Student: The target is a thioesterase domain-containing protein from Tremellomycetes.

Target sequence: MACLRFLDKCWQTTLAKGGHDRNVLSSLRLLEARPGYLRGVFKIGGKHLNNHNTIHGGVILSLTDTITSLSLSTHGISAPTGVSVNISTEFVRPGGIDGSDLIIVGRVEQLGRTLAYTRCEFYTPPAPPAPPPVQTTTTTDTSASTPDGAGAGEVGLGLGKLVAYGSQTKFMGGAKPILRFSKDGEDEIPLEEQK

Starting nanobody sequence: QVQLVESGGGLVQAGGSLRLSCAASGRISNVLALGWFRQAPGKERDIVAAILIIVGIEYYADSVKGRFTISRDNAKNTVYLQMNSLKPEDTAVYYCNADFLGRRRSGLGESWGQGTQVTVSS

Predicted starting complex, target first:
Amino acid sequence: MACLRFLDKCWQTTLAKGGHDRNVLSSLRLLEARPGYLRGVFKIGGKHLNNHNTIHGGVILSLTDTITSLSLSTHGISAPTGVSVNISTEFVRPGGIDGSDLIIVGRVEQLGRTLAYTRCEFYTPPAPPAPPPVQTTTTTDTSASTPDGAGAGEVGLGLGKLVAYGSQTKFMGGAKPILRFSKDGEDEIPLEEQK
Amino acid sequence: QVQLVESGGGLVQAGGSLRLSCAASGRISNVLALGWFRQAPGKERDIVAAILIIVGIEYYADSVKGRFTISRDNAKNTVYLQMNSLKPEDTAVYYCNADFLGRRRSGLGESWGQGTQVTVSS
């Protein structure tokens, strides 16, 4: 997957610099990427906990910054992707405890001339599949549809319950893509075929 | 909502200097960045320089680095482009642009000035 490989390179470069992302967010792994879309998983450890022994809101806010910033690289823009103008996170449910995972989805909502607007959503992992019925099951198609408007963020697409959601506006200046990717993110395609 | 008025363009000999001004008015509290773009005949409008208003972080296109300087006067809501060592290739209409939060902070919006002509003679 060309898009995911490019994002992994961007993330490894960020980690190699040794700053905040390395010290706090190093358990973040990227699972899927395509233009405008990024999905990752974050393992919660003891150092990430608040006084109630759930993931600290500040860590979720840091992940908002990092995931939405990395989402810009799904359009072939090299890290670093500019500077934060604002970062916002709304907390909906407890985020998890030591040893739990958080699934994080990042999206590029709009690329302006010098600014970018991005969003993200945090989910619990999906529940394990239900055991088969005791009887031989006549297969009912219980996985036939994903709710409209939810995208890849709902049950049946490998996501649990919504924990938090966030956004970031970044000042990118005139940063331009150095690569392009196919819609599914599988292939790199020639950069300048723009009209 | 946001009005932009450019001034300071004109005719100048190669090697000379000009200073462009862009005054912003209206609903300026949501303006996050101001910038200068230019459009030569037959070409697309392309970025020259931009500044993030609150913290003053600057961006320059490679073709103007070291020659052009963007700056701001927050009290006047004005941004400037000092253009030095001008070349005939700098000939273009220069536009001021504002990028801001959209209504209800749900996205991005933009406004443009009418443009000011810069002509650099050889």
């Amino acid at each position: 997957m060309a898009c995911l490989r490019f994002l992994d390179k961007c993330w490894q470069t960020t980690l190699a610099k040794g700053g905040h992302d390395r010290n706090v967010l190093s358990s973040l792994r990227l699972l899927e990427a395509r233009p405008g879309y990024l999905r990752g998983v974050f393992k919660i450890g003891g150092k990430h906990l608040n006084n109630h022994n759930t993931i600290h809101g500040g860590v979720i806010l840091s992940l908002t910054d990092t995931i939405t910033s990395l989402s810009l690289s799904t359009h072939g823009i090299s890290a670093p992707t500019g500077v934060s103008v604002n970062i916002s996170t709304e907390f909906v449910r407890p985020g998890g405890i030591d040893g739990s995972d958080l699934i994080i989805v990042g999206r590029v909502e709009q690329l302006g001339r010098t600014l970018a607007y991005t969003r993200c959503e945090f989910y619990t992992p999906p529940a394990p599949p239900a055991p088969p019925p005791v009887q031989t099951t006549t297969t009912t198609d219980t996985s036939a549809s994903t709710p409209d408007g939810a995208g890849a963020g709902e049950v049946g697409l490998g996501l649990g319950k919504l924990v938090a959601y966030g956004s970031q506006t970044k000042f990118m200046g005139g940063a331009k893509p150095i690569l392009r990717f196919s819609k599914d993110g599988e292939d790199e395609i020639p950069l300048e075929e723009q009209k | 909502q946001v009005q932009l008025v450019e001034s300071g363009g004109g005719l100048v000999q190669a090697g000379g200097s000009l200073r462009l001004s862009c005054a912003a008015s209206g609903r300026i509290s949501n303006v996050l960045a101001l910038g200068w773009f230019r459009q030569a005949p037959g070409k697309e409008r392309d970025i020259v320089a931009a500044i993030l208003i609150i913290v003053g972080i600057e961006y320059y296109a490679d073709s103007v680095k070291g020659r052009f300087t963007i700056s701001r006067d927050n009290a006047k809501n004005t941004v400037y482009l000092q253009m030095n060592s001008l070349k005939p290739e700098d000939t273009a209409v220069y536009y001021c642009n504002a990028d801001f939060l959209g209504r209800r902070r749900s996205g991005l919006g933009e406004s443009w000035g009418q443009g000011t002509q810069v002509t650099v003679s050889s």

Tutor: The structures, and whether each change helps or harms binding, are computed predictions that no measurement has confirmed.

Student: Numbering sequentially along each chain, what happens with the binder mutations Tyr59→Met and Glu110→Tyr?

Tutor: Tyr59 in CDR2 rests against the target's Phe171, Gly173 and Gly174, while Glu110 in CDR3 forms a salt bridge with target Arg113. The design is far inferior to the start by the score, so neither mutation stays. No reliable binding arrangement emerges. Losing the flat ring or the charge pair could matter, but their effects cannot be separated here.

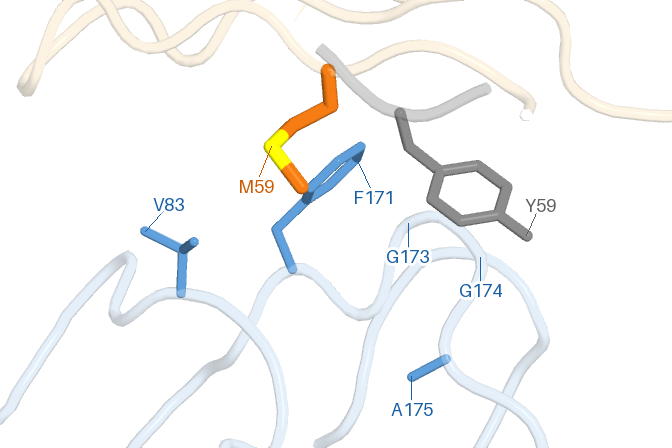
Tyr59→Met is shown near target Val83, Phe171, Gly173 and Gly174, with the old side chain gray, the new one orange and target residues blue. These views use one predicted model apiece and draw its polar contacts as dashes; some don't hold up in repeat predictions, and the text doesn't count them.

Student: What about Ala33→Met with Asn97→Tyr?

Tutor: Ala33 in CDR1 sits against target Leu115 and Phe171, and Asn97 in CDR3 grazes target Arg113. The predicted effect is strongly negative, and the starting design stands. The variant cannot be placed confidently on the target. Both side chains grow, so crowding is a plausible cause.

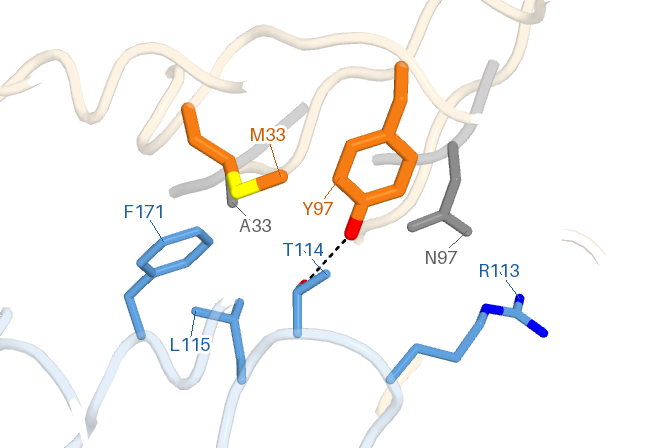
Ala33→Met and Asn97→Tyr appear with target Arg113, Thr114, Leu115 and Phe171.

Student: And Asp99→Ala on its own?

Tutor: Asp99 in CDR3 contacts target Arg113 and Leu115 and hydrogen-bonds to the side chain and backbone of target Thr114. This design is superior by the score and becomes the best design so far. Ala99 keeps only the Leu115 contact. Binder Phe37 now meets target Thr114, while binder Glu110 loses its salt bridge. Perhaps burying a carboxylate beside a leucine costs more than its hydrogen bonds repay.

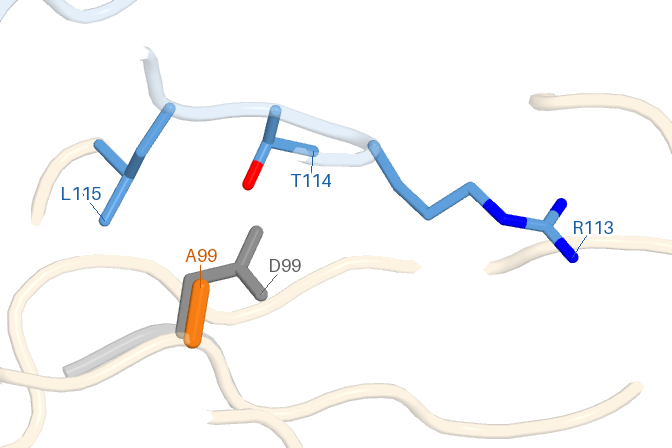
Asp99→Ala is drawn beside target Arg113, Thr114 and Leu115.

Student: With Ala99 in place, how do Ile57→Met and Gly107→Arg fare?

Tutor: Ile57 in CDR2 lies against target Val83 and Phe171, and Gly107 in CDR3 brushes target Gln110 and Tyr117. The predicted effect is negative, so both mutations are dropped. Arg107 gains a backbone hydrogen bond to Gln110 and leans on Tyr117, but Met57 loses Phe171. Binder Leu32 also parts from target Val85, and binder Tyr59 from target Gly174. The lost packing may outweigh the gains.

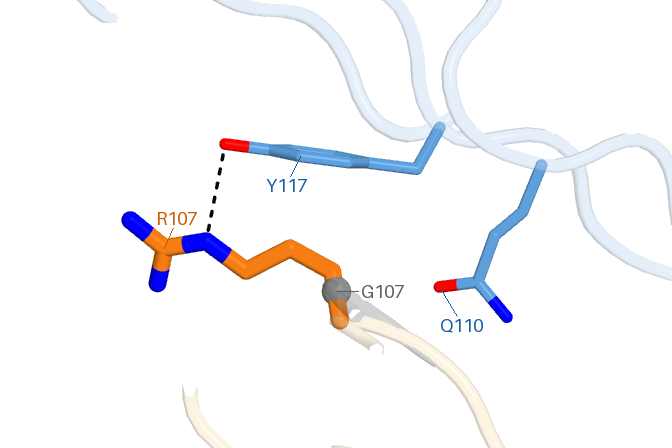
Gly107→Arg is shown with target Gln110 and Tyr117.

Student: What do Val55→Leu and Ser106→Arg do?

Tutor: Val55 in CDR2 has no lasting target contact, and Ser106 in CDR3 only skims target Tyr117. The predicted effect is positive, and both mutations join the best design so far. Leu55 just reaches target Val83, Arg106 still skims Tyr117, and binder Arg45 gains a backbone hydrogen bond to target Arg113. These modest changes do not reveal which mutation helps.

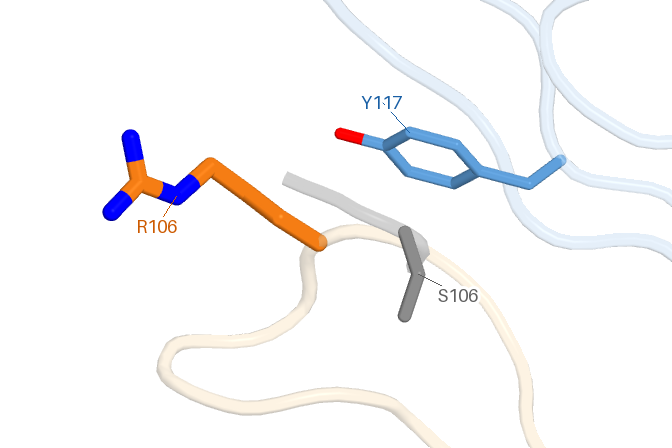
Ser106→Arg appears near target Tyr117, with the old binder laid onto the new pose.

Student: How about Leu52→Ile?

Tutor: Leu52 in CDR2 nestles against target Val85 and Phe171. By the score, the result is far inferior and is discarded. Ile52 keeps Phe171 but trades Val85 for target Val83, and binder Ile47 and Tyr59 both lose target Gly174. Isoleucine branches closer to the backbone than leucine, which probably alters the fit despite their equal size.

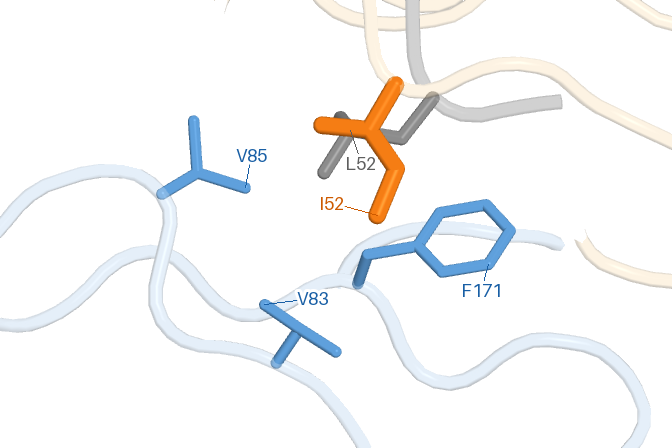
Leu52→Ile is drawn among target Val83, Val85 and Phe171.

Student: What comes of Ala33→Phe?

Tutor: In the best design so far, Ala33 touches target Phe171. The predicted effect is strongly negative, so alanine stays. No dependable pose is found. Since this mutation comes alone, it suggests there is too little room here for a large side chain.

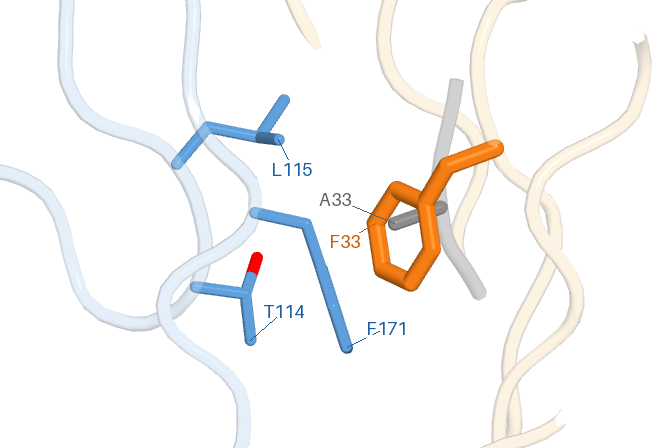
Ala33→Phe is shown with target Thr114, Leu115 and Phe171.

Student: And Ile57→Ser?

Tutor: Ile57 currently rests on target Val83. The serine design is inferior by the score and is set aside. Ser57 contacts target Phe171 instead, and a short polar side chain probably covers this hydrophobic patch less well.

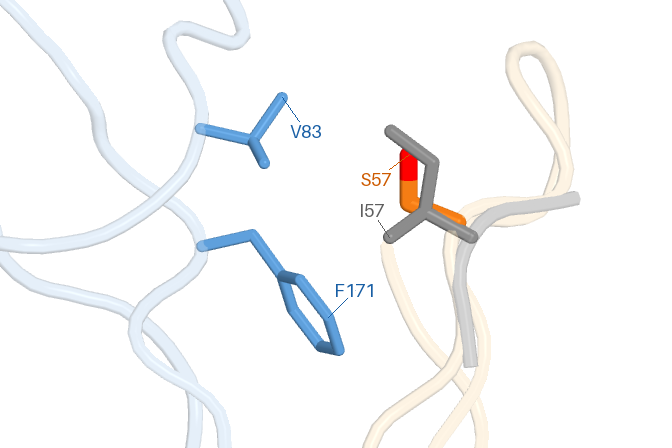
Ile57→Ser appears beside target Val83 and Phe171.

Student: What if Leu52→Ile comes with Gly107→Tyr?

Tutor: Leu52 contacts target Val85 and Phe171, while Gly107 lightly touches target Gln110 and Tyr117. The pair has a negative predicted effect and is not kept. Ile52 again swaps Val85 for target Val83, and Tyr107 only grazes Gln110. Binder Ile47 and Leu101 gain target Gly173 and Tyr117, respectively. At target Arg113, binder Glu110 regains its salt bridge while binder Arg45 loses its hydrogen bond. The altered fit at 52 is the likely burden.

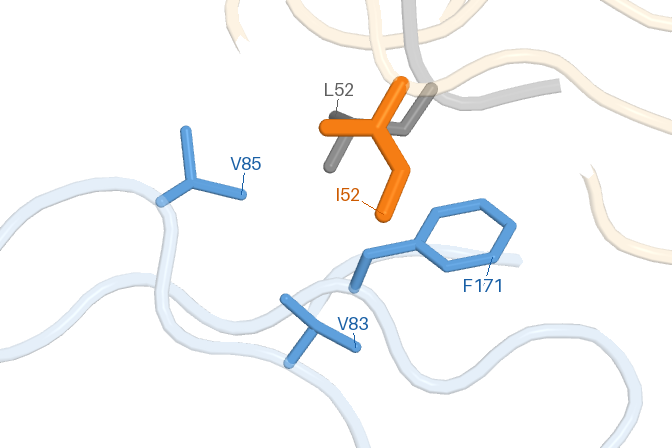
Leu52→Ile is shown against target Val83, Val85 and Phe171.

Student: How does Tyr59→Met with Leu108→Arg turn out?

Tutor: Tyr59 covers target Gly173 and Gly174. Leu108 in CDR3 sits among target Gln110, Leu115, Ala116 and Tyr117, with a backbone hydrogen bond to Gln110. This design is far inferior by the score and is dropped. Its placement is uncertain, but a charged arginine would plausibly suit that largely nonpolar site poorly.

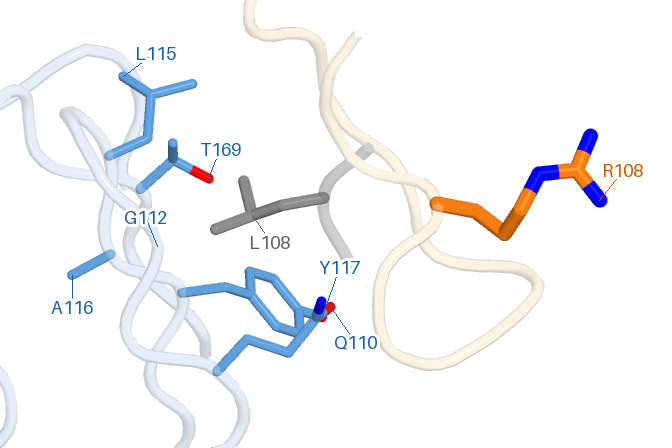
Leu108→Arg appears near target Gln110, Leu115, Ala116 and Tyr117, with the variant laid onto the earlier design's pose.

Student: And Tyr59→Met with Leu108→Ile?

Tutor: Tyr59 and Leu108 start from those same contacts. The predicted effect is about neutral, so the best design so far is unchanged. Ile108 preserves leucine's contacts, and Met59 meets target Phe171 and Gly173. This design differs from the previous one only at 108, which points to arginine as the problem there. Methionine at 59 seems tolerable, at least in this pairing.

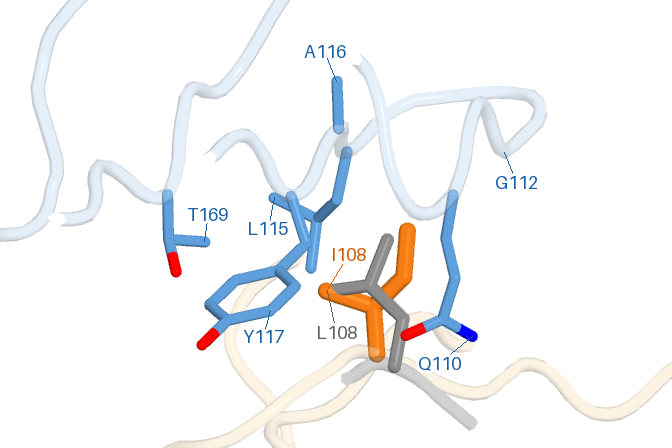
Leu108→Ile is drawn with target Gln110, Leu115, Ala116 and Tyr117.

Student: What about Phe100→Trp and Leu101→Phe?

Tutor: Both lie in CDR3, where Phe100 brushes target Leu115, and Leu101 just reaches target Asn86 and Thr169. The design is superior by the score, and both mutations are carried forward. Trp100 still only brushes Leu115, whereas Phe101 settles against target Tyr117. Contact between aromatic rings may explain the gain, though this pair does not isolate either mutation.

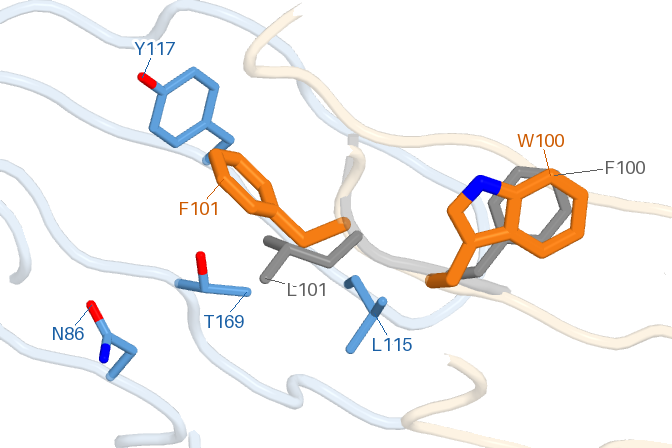
Phe100→Trp and Leu101→Phe are shown with target Asn86, Leu115, Tyr117 and Thr169.

Student: What follows from Ile57→Met and Gly109→Glu?

Tutor: Ile57 leans on target Val83, and Gly109 in CDR3 makes no steady contact. The predicted effect is strongly negative, so neither is retained. Met57 still meets Val83 and Glu109 gains no lasting partner, so the contacts do not explain the result. The loop might need glycine's flexibility, but that is a guess.

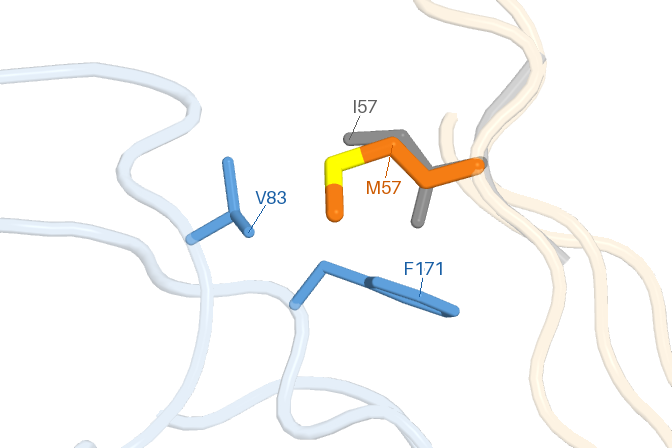
Ile57→Met appears with target Val83 and Phe171.

Student: How do Asn30→Ser and Leu52→Ile do together?

Tutor: Asn30 in CDR1 has no stable target contact, while Leu52 lies on target Val85 and Phe171. The design comes out inferior by the score and is dropped. Ser30 gains no contact, and Ile52 again moves from Val85 to target Val83. Binder Ile57 loses Val83, and binder Ile47 slides from target Gly174 to Gly173. This suggests that isoleucine at 52 disturbs the packing around it.

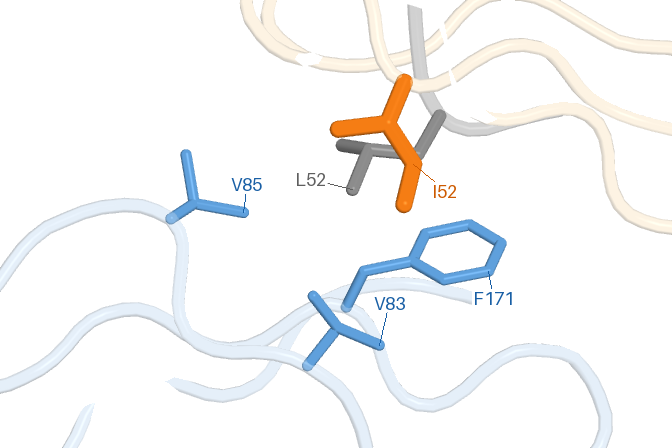
Leu52→Ile is drawn beside target Val83, Val85 and Phe171.

Student: What does Ala33→Val do?

Tutor: Alanine's methyl group sits against target Phe171. The predicted effect is negative, and Ala33 remains. Val33 reaches target Thr114 and Leu115 as well as Phe171, but in a tight space, extra contact may mean crowding. That would fit the larger penalty for phenylalanine.

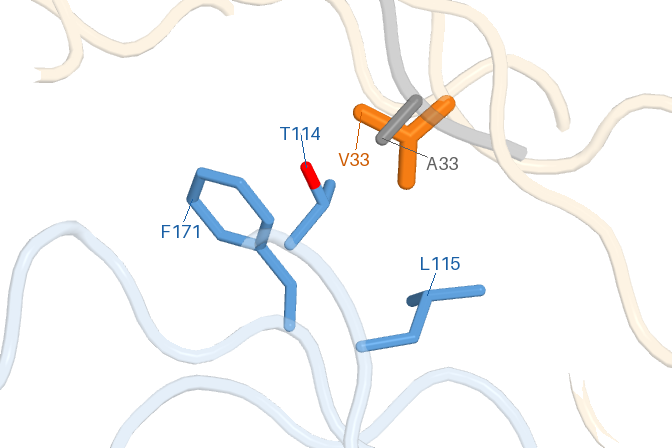
Ala33→Val is shown among target Thr114, Leu115 and Phe171.

Student: And Leu52→Ile with Phe101→Leu?

Tutor: Leu52 touches target Val85 and Phe171, and Phe101 lies against target Tyr117. By the score this is far inferior to the best design so far, which stands. Leu101 keeps Tyr117, while Ile52 repeats its switch from Val85 to target Val83. Binder Ile57 loses Val83, and binder Ile47 gains target Gly173. Ile52 alone carries a large penalty in an earlier design, so the share due to Leu101 is unclear.

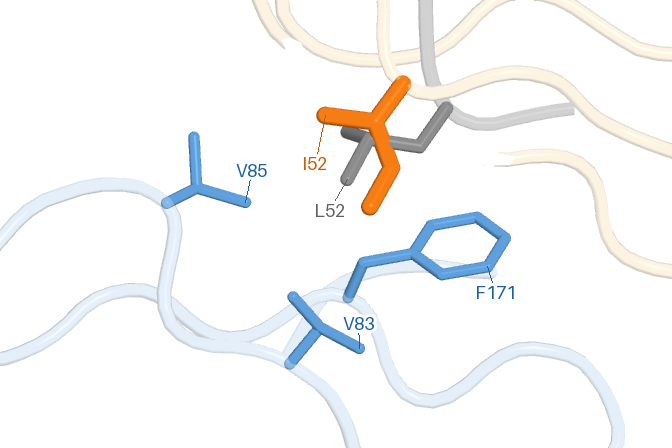
Leu52→Ile appears near target Val83, Val85 and Phe171.

Student: What happens with Val31→Asn and Gly102→Asn?

Tutor: Neither Val31 in CDR1 nor Gly102 in CDR3 steadily touches the target. The design is about level by the score and is not adopted. Asn31 picks up target Val85, and Asn102 finds no partner. Binder Ala33 and Ile57 gain target Leu115 and Phe171, respectively, but binder Leu32 loses both Val85 and Leu115. The gains and losses may simply cancel.

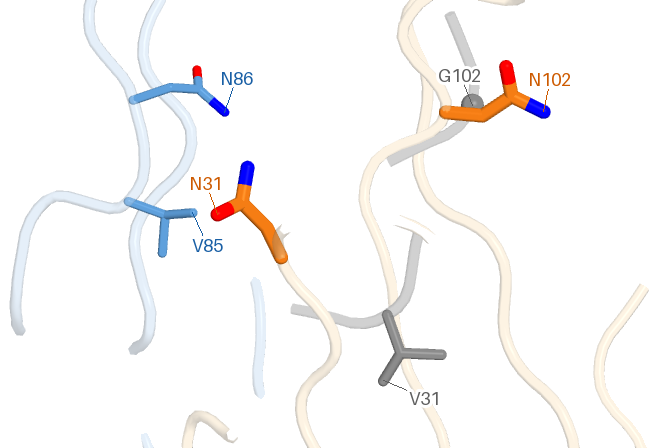
Val31→Asn and Gly102→Asn are shown near target Val85 and Asn86, with the old binder laid onto the new pose.

Student: How about Ile57→Glu with Gly107→Arg?

Tutor: Ile57 rests on target Val83, and Gly107 skims target Gln110 and Tyr117. The predicted effect is roughly neutral, so neither is kept. Glu57 contacts Val83 and target Phe171, perhaps because its carbon stem is longer than serine's, and Arg107 lies against Gln110. Binder Arg106 gains a hydrogen bond to Tyr117, and binder Glu110 a salt bridge to target Arg113. These may offset the cost of placing a charge on a hydrophobic patch.

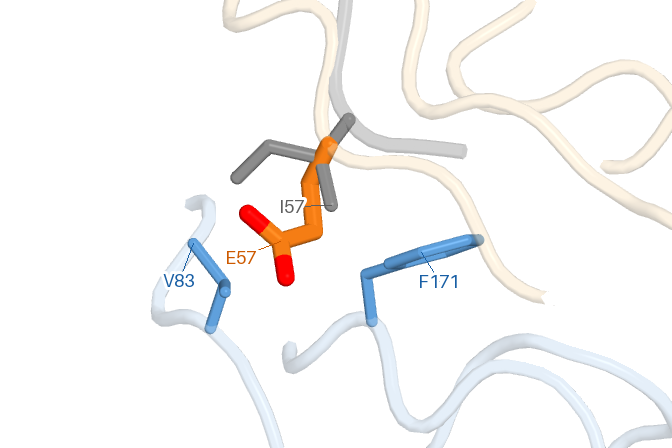
Ile57→Glu is drawn with target Val83 and Phe171.

Student: Which design is best overall?

Tutor: It is the one carrying Val55→Leu, Asp99→Ala, Phe100→Trp, Leu101→Phe and Ser106→Arg. It is far superior to the start by the score, and its interface is predicted with confidence.

Final sequence: QVQLVESGGGLVQAGGSLRLSCAASGRISNVLALGWFRQAPGKERDIVAAILIILGIEYYADSVKGRFTISRDNAKNTVYLQMNSLKPEDTAVYYCNAAWFGRRRRGLGESWGQGTQVTVSS

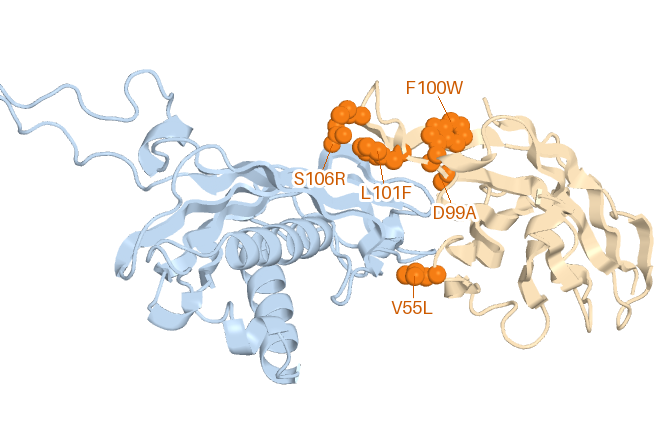
The whole final complex shows the target in pale blue and the binder in pale orange, with side chains that differ from the start as orange spheres.

Student: So what does this target want from a binder?

Tutor: The predictions favor closely fitted hydrophobic side chains over the target's strands. Binder Ala33, Ala50, Leu52 and Tyr59 surround target Phe171, binder Leu32 and Leu52 cover target Val85, and binder Ile57 covers target Val83. Around target Leu115 and Tyr117, they favor a binder with alanine over aspartate at 99 and with leucine or isoleucine at 108. The binder's Trp100 with Phe101, and Leu55 with Arg106, are supported only as pairs.

The framework meets the target's loops in the model: binder Phe37 and Trp112 lie against target Arg113, binder Ile47 touches target Gly174, and binder Asp46 forms a salt bridge with target Lys176. No mutation tests those positions.

On the binder, the predictions argue against enlarging Ala33, and against isoleucine at 52, serine at 57 and arginine at 108. Methionine at 57, glutamate at 109 and tyrosine at 110 are suspect, though never tested alone. Overall, they favor side chains of the right size and shape over simply adding contacts.